Mutating a nanobody against a Lactobacillaceae N-acetyltransferase

Target, an N-acetyltransferase from Lactobacillaceae: MLFKYKNDYEKIAMGFLSFIPDLKEVSHVQSELAFYNQDDQHVLYLWQNDEGDFAGVVGVEIGTDFILVRHMSLSPAERTDTNLFRILNELAALYPDNRVMGSLDTAPLIAKWEQQQTKEMD

Starting nanobody, numbered sequentially along its chain: EVQLLESGGGLVQPGGSLRLSCAASGFSLSEYLMSWVRQAPGKGPEWVSGIKGRRDITYYARSVKGRFTISRDNSKNTLYLQMNSLRAEDTAVYYCARASQEDRGYSTELKFDYRGQGTLVTVSS

Here is the predicted structure of the unmutated complex.
């Protein structure tokens, strides 16, 4: 289940974001968190697993007719196709009028997710 | 030059505790995701716990969360796993492993570029 980031969760969000190669440096993670706090078009979500633990983050940019997935990072224990696709399904449900899109870093994940949805329609 | 040496395994009764150590040389533990991985007889490897960054951000498999605690001592360049409330299903060879730096945050398979020889933990009454 996706929950909007709050500053109370800064340490855990920084941990997940720092898995991403461009965000390994503390200063880069701090700048990215500030970026998500500046407006309503850039939203960071925490992902809560079935046990009630925050186990990942999803960072998005909201456009007129799209949702750009800027960041996706999970606890190593939770990185399964089932969980990744569940998160993307929840994101799509939050923004039913917007198409979910991938960035350069997340495009392979989005493509895999879209392929799985096509198979399920057959 | 990179070396990881595990110790602290042994025979323990169910409900007991053990503390595993991993002495590292040739690199600083704080620069990598360091993990404990275990392999039970006849089974594949299972990721158990990890610790990352200078702020000691920790991660646990669901099967050990609340019972195991990963930590490190930077002055000794040593990684620890405190295992409490041990169960028979925790019986395994435990390896200290260093994660490769190719992770994107969502990779379903972690890659490890180094691991130790392992230390055996047997939980039996």
């Amino acid at each position: 289940m996706l929950f909007k980031y709050k500053n109370d969760y800064e340490k855990i969000a920084m941990g997940f974001l720092s898995f991403i190669p461009d965000l390994k440096e503390v200063s880069h993670v701090q700048s990215e968190l500030a970026f998500y706090n500046q407006d309503d078009q850039h939203v960071l979500y925490l992902w809560q697993n079935d046990e009630g633990d925050f186990a990942g983050v999803v960072g998005v940019e909201i456009g007129t007719d799209f949702i750009l997935v800027r960041h996706m990072s999970l606890s190593p224990a939770e990185r399964t196709d089932t969980n990744l696709f569940r998160i993307l399904n929840e994101l799509a449900a939050l923004y039913p009028d917007n198409r979910v899109m991938g960035s350069l870093d997340t495009a392979p994940l989005i493509a895999k997710w879209e392929q799985q949805q096509t198979k399920e329609m057959d | 030059e990179v070396q990881l040496l595990e110790s602290g395994g042994g025979l323990v009764q169910p409900g007991g505790s053990l503390r595993l150590s991993c002495a590292a040389s040739g690199f600083s533990l704080s620069e990598y995701l360091m993990s404990w991985v275990r392999q039970a007889p006849g089974k594949g490897p299972e990721w158990v716990s990890g610790i990352k960054g200078r702020r000691d951000i920790t991660y646990y498999a669901r099967s050990v969360k609340g019972r195991f605690t990963i930590s490190r001592d930077n002055s000794k360049n040593t990684l620890y796993l405190q295992m409490n409330s041990l169960r028979a299903e925790d019986t395994a060879v435990y390896y200290c492993a260093r994660a490769s730096q190719e992770d994107r945050g969502y990779s379903t398979e972690l890659k490890f570029d180094y691991r130790g020889q392992g230390t055996l933990v047997t939980v039996s009454s």

All structures and binding outcomes here were predicted by computer, and none was measured.

The first candidate, R104T in CDR3, was predicted to rank below the starting design. R104 had only grazed the target around F19, P21 and D105, and with threonine no reliable binding pose emerged. Such light contacts did not explain the loss, and the mutation was set aside.

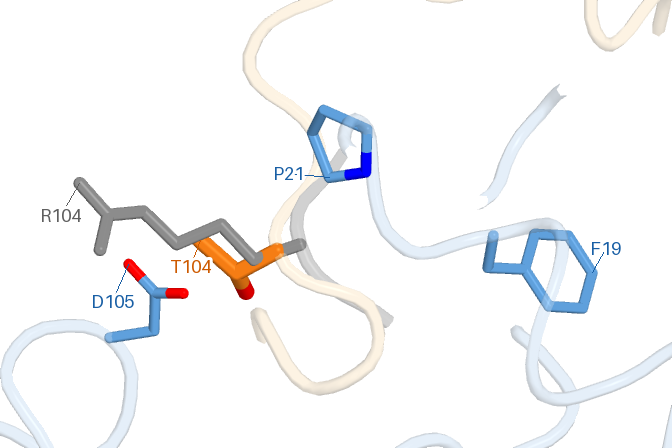
R104T near target F19, P21 and D105, with the old side chain in gray, the new one in orange and target residues in blue. Only one of the repeated predictions is pictured each time, with dashes for its possible hydrogen bonds; the text counts only contacts that most of the models share.

The K52N variant, in CDR2, was predicted to bind worse than the starting design. K52 had hydrogen-bonded to target S18 and rested against F19. The shorter asparagine may have offered less packing, but the complex was too uncertain to tell, and lysine stayed.

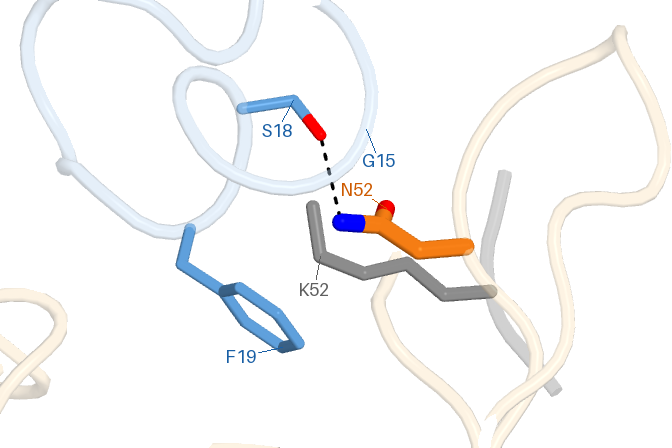
K52N with target G15, S18 and F19.

S107Y, in CDR3, was predicted to hurt binding. The serine had just brushed target R79, and the tyrosine variant could not be placed with confidence. A bulky ring may have been hard to fit in this part of the loop. The starting design remained the best so far.

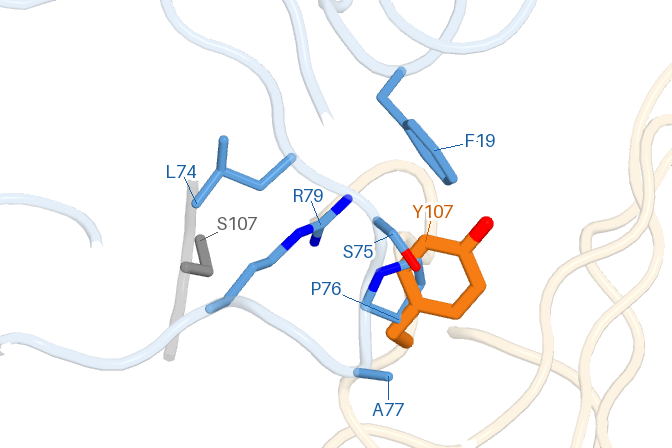
S107Y laid onto the earlier design's pose, with target F19, L74 to A77 and R79.

A99L, in CDR3, made the modelled binder stickier toward the target and was carried forward. Alanine had made no lasting contact, whereas leucine just reached target F19. Elsewhere, binder L110 gained packing against target R79, while binder Q101 lost its hydrogen bond to target K24. Extending a nonpolar side chain toward the aromatic ring plausibly helped.

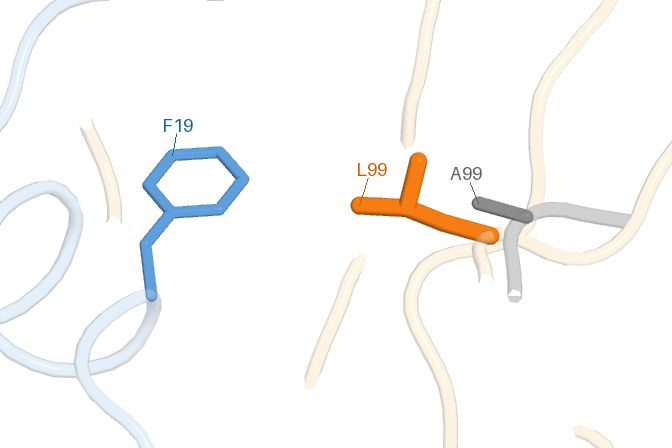
A99L with target F19.

The L33F variant, in CDR1, was expected to bind more tightly than the best design so far, and it was kept. Leucine had touched only target F19, but phenylalanine lay against both F19 and P76, probably because its broad ring suited these two nonpolar surfaces. Binder L99 now also packed against F19, and the backbone of binder G105 gained a hydrogen bond to target S73.

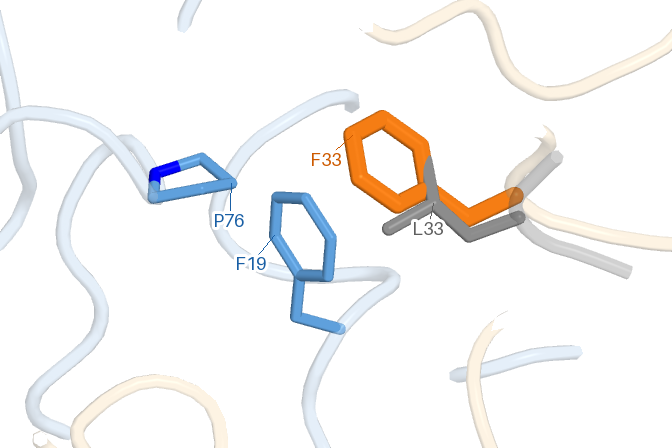
L33F with target F19 and P76.

Predicted binding after R55L, in CDR2, was better than that of the best design so far. Arginine had skimmed target K11 and M14, while leucine settled against M14. A hydrophobic side chain presumably suited the methionine, and removing a positive charge near K11 may also have helped. R55L joined A99L and L33F.

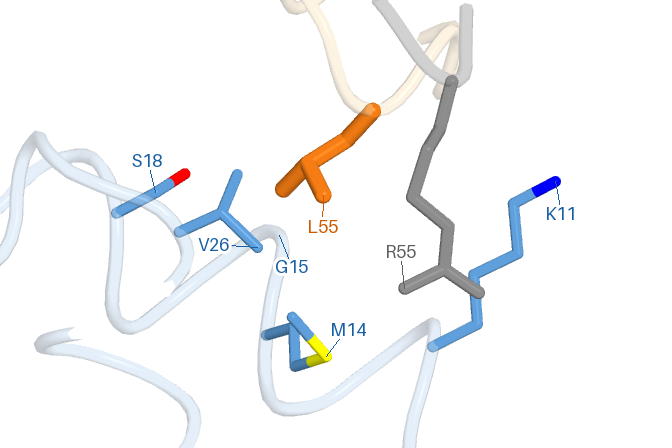
R55L with target K11, M14, G15, S18 and V26.

The prediction for G105D, in CDR3, placed it far below the best design so far. The glycine backbone had hydrogen-bonded to target S73, R79 and the backbone of L74, but aspartate held no stable contact. Binder K52 also lost a hydrogen bond to target S18, and binder R104 and Y106 lost theirs to the backbone of target D105. The loop apparently lay too close to the target to admit a charged side chain, so glycine stayed.

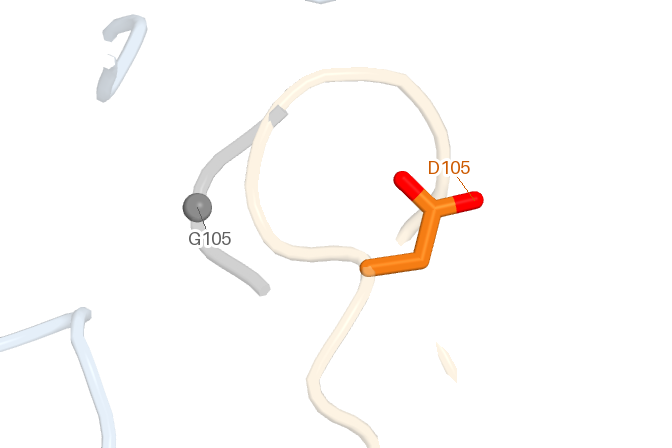
G105D, with the old binder laid onto the new pose and no target residue near enough to be drawn.

A candidate combining G105D and T108V, both in CDR3, was expected to bind far worse than the best design so far. Valine lay against target R79 and T80, as threonine had. Position 105 again lost its hydrogen bonds, and binder D103 lost its salt bridge to target R79. New links from binder Q101 to target K24 and from binder R104 to target D105 did not compensate. G105D alone had been very costly, so the rejected pair said little about valine.

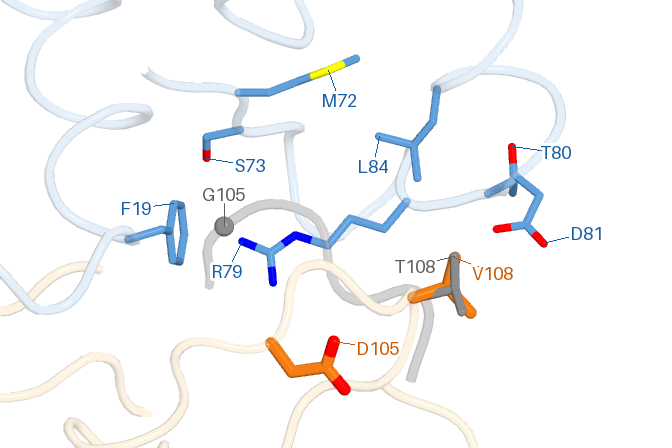
G105D and T108V with target F19, M72, S73, R79 and T80.

D103M, in CDR3, weakened predicted binding and was dropped. Aspartate had formed a salt bridge with target R79, while methionine only grazed F19, P21 and R79. Binder G105 also lost its bond to target S73. Losing the charge pair seemed to outweigh new packing of binder R54 on target V26 and a salt bridge from binder R104 to target D105.

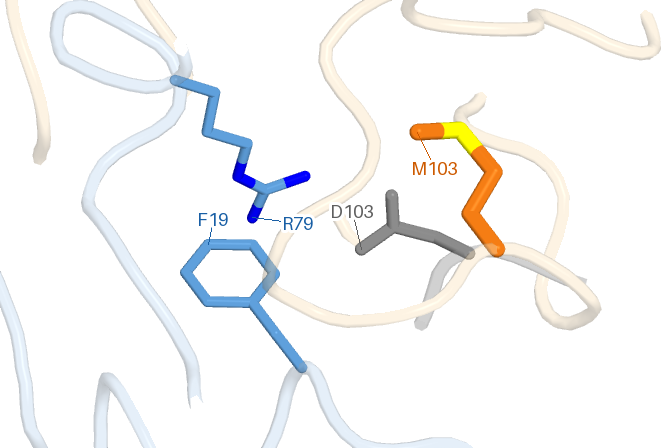
D103M with target F19 and R79.

F33Y, in CDR1, left the modelled binder far less sticky than the best design so far. Tyrosine covered target F19 and P76 as phenylalanine had, though binder K52 lost a hydrogen bond to target S18. The added hydroxyl may have been unwelcome in a nonpolar spot, but the contacts did not account for so large a drop. Phenylalanine was retained.

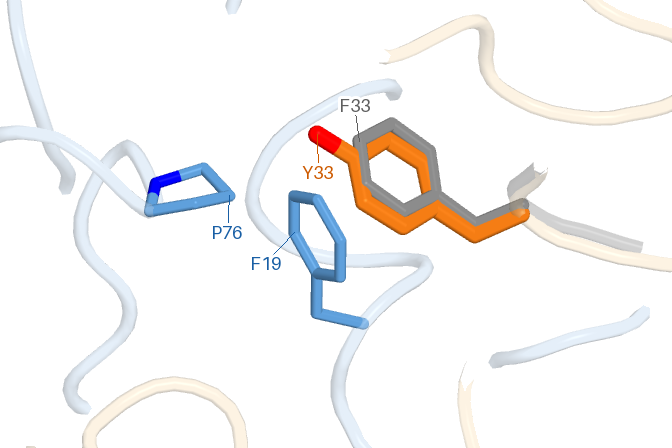
F33Y with target F19 and P76.

The D103Y variant was expected to bind far less tightly than the best design so far. Tyrosine hydrogen-bonded to target R79 and leaned against it, but could not replace the salt bridge. Binder G105 lost its bond to target S73, and binder L110 came away from R79. Together with D103M, this suggested that the position needed a compact, negatively charged residue, and aspartate stayed.

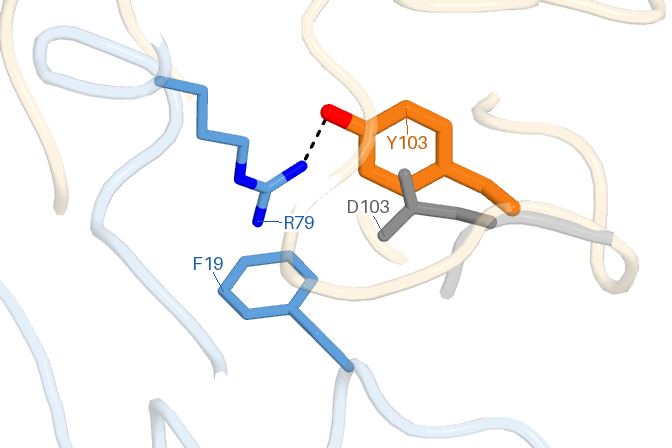
D103Y with target F19 and R79.

Computed binding after G105A was worse than that of the best design so far. Alanine added packing against target F19, I20 and S73 and kept the backbone bonds to L74 and R79. However, the bond to S73 disappeared, and binder K52 came near the like charge of target K24. Even a methyl group seemed to disturb the fit, and it was not kept.

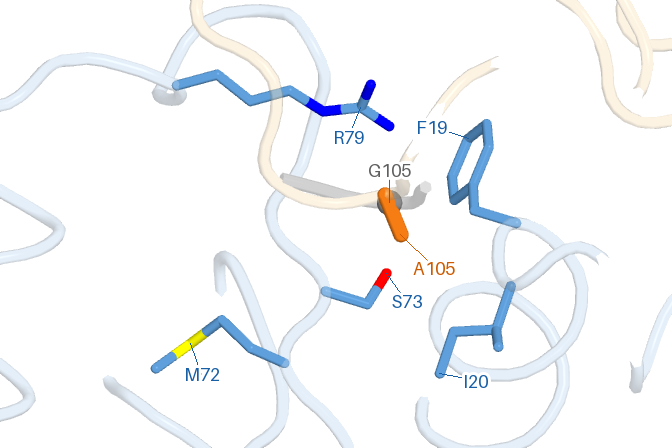
G105A with target F19, I20, M72, S73 and R79.

Modelling Y106F and L110N together, both in CDR3, placed the candidate far below the best design so far. Phenylalanine still packed against target M72 and L109 but lacked tyrosine's hydrogen bond to the backbone of target D105. Asparagine stayed on target P76 and bonded to its backbone, but gave up leucine's contact with R79. Binder K52, R104 and G105 also lost hydrogen bonds, although R104 gained a salt bridge. The pair was discarded, and neither mutation could be blamed separately.

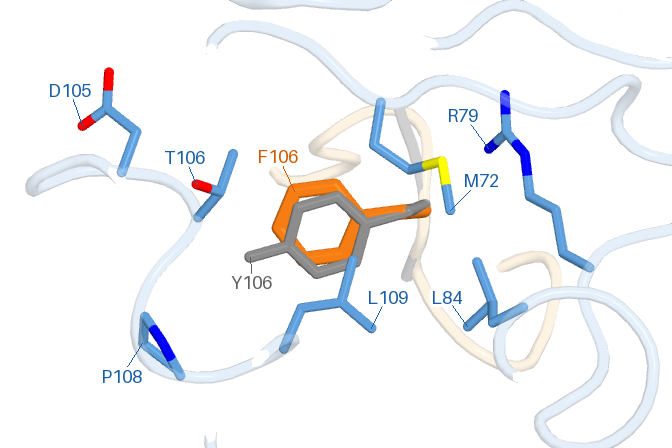
Y106F with target M72, D105, T106, P108 and L109.

The G105H variant was predicted to bind far worse than the best design so far, and it was dropped. Histidine touched target I20 and P21, but glycine's backbone bonds to S73, L74 and R79 were gone. Binder Y106 left target M72, and binder T108 left target R79. As with aspartate and alanine, the likely problem was a lack of room.

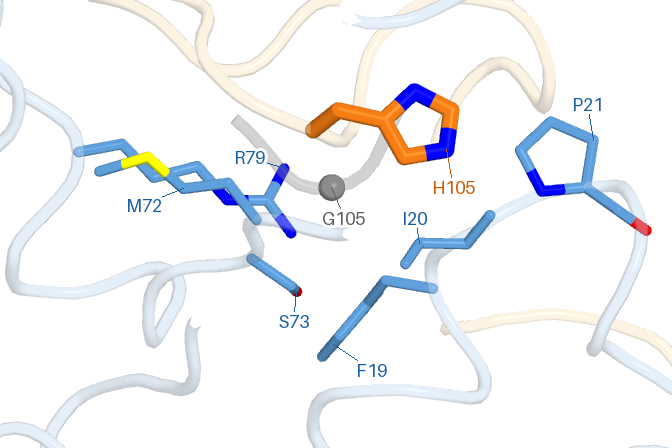
G105H with target F19, I20, P21, M72, S73 and R79.

Combining K52N in CDR2 with R104T in CDR3 was predicted to improve binding over the best design so far, and both were kept. Asparagine retained a hydrogen bond to target S18 but gave up lysine's bond to its backbone and the packing on S18 and F19. Threonine lost arginine's bond to the backbone of target D105 and only brushed F19, I20, P21 and M72. New salt bridges joined binder R54 to target E25 and binder R62 to target D50, perhaps reflecting a small shift in the pose. Each mutation had ranked worse alone in the starting design, so the gain could have depended on their pairing, on the mutations adopted since, or on both.

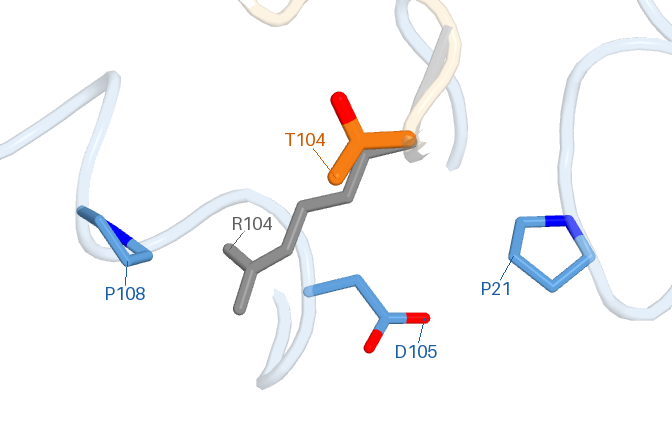
R104T with target P21, D105 and P108.

The best design overall carried L33F, K52N, R55L, A99L and R104T. It was predicted to bind far better than the start, with a confidently modelled interface.

Final sequence: EVQLLESGGGLVQPGGSLRLSCAASGFSLSEYFMSWVRQAPGKGPEWVSGINGRLDITYYARSVKGRFTISRDNSKNTLYLQMNSLRAEDTAVYYCARLSQEDTGYSTELKFDYRGQGTLVTVSS

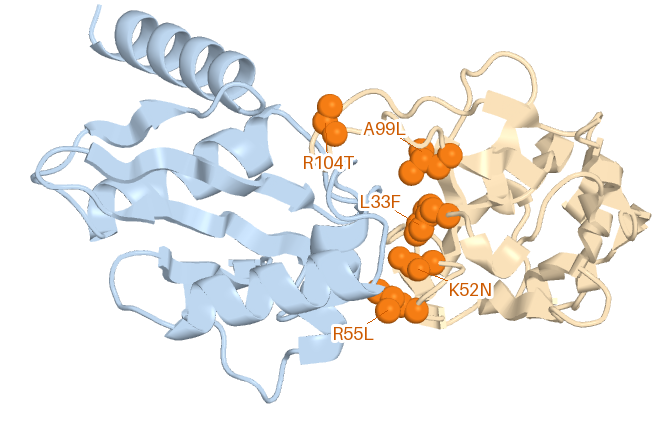
The final complex, with the target in pale blue, the binder in pale orange and the side chains that differ from the start as orange spheres.

The predictions favored nonpolar binder side chains around target F19, P76 and M14: phenylalanine at 33 and leucine at 99 and 55, alongside the unchanged W47 and Y59. In CDR3, they favored glycine at 105 for backbone bonds to target S73, L74 and R79, and aspartate at 103 to pair with R79. Binder Y106, T108 and L110 supplied further packing, though none was tested alone. Positive residues at binder positions 54, 62 and 65 met acidic target loops, and binder N52 and T104 were favored only as a pair in the improved design. The changes to avoid, on these predictions, were adding a side chain at 105, removing the charge at 103, placing tyrosine at 33 or 107, and combining Y106F with L110N.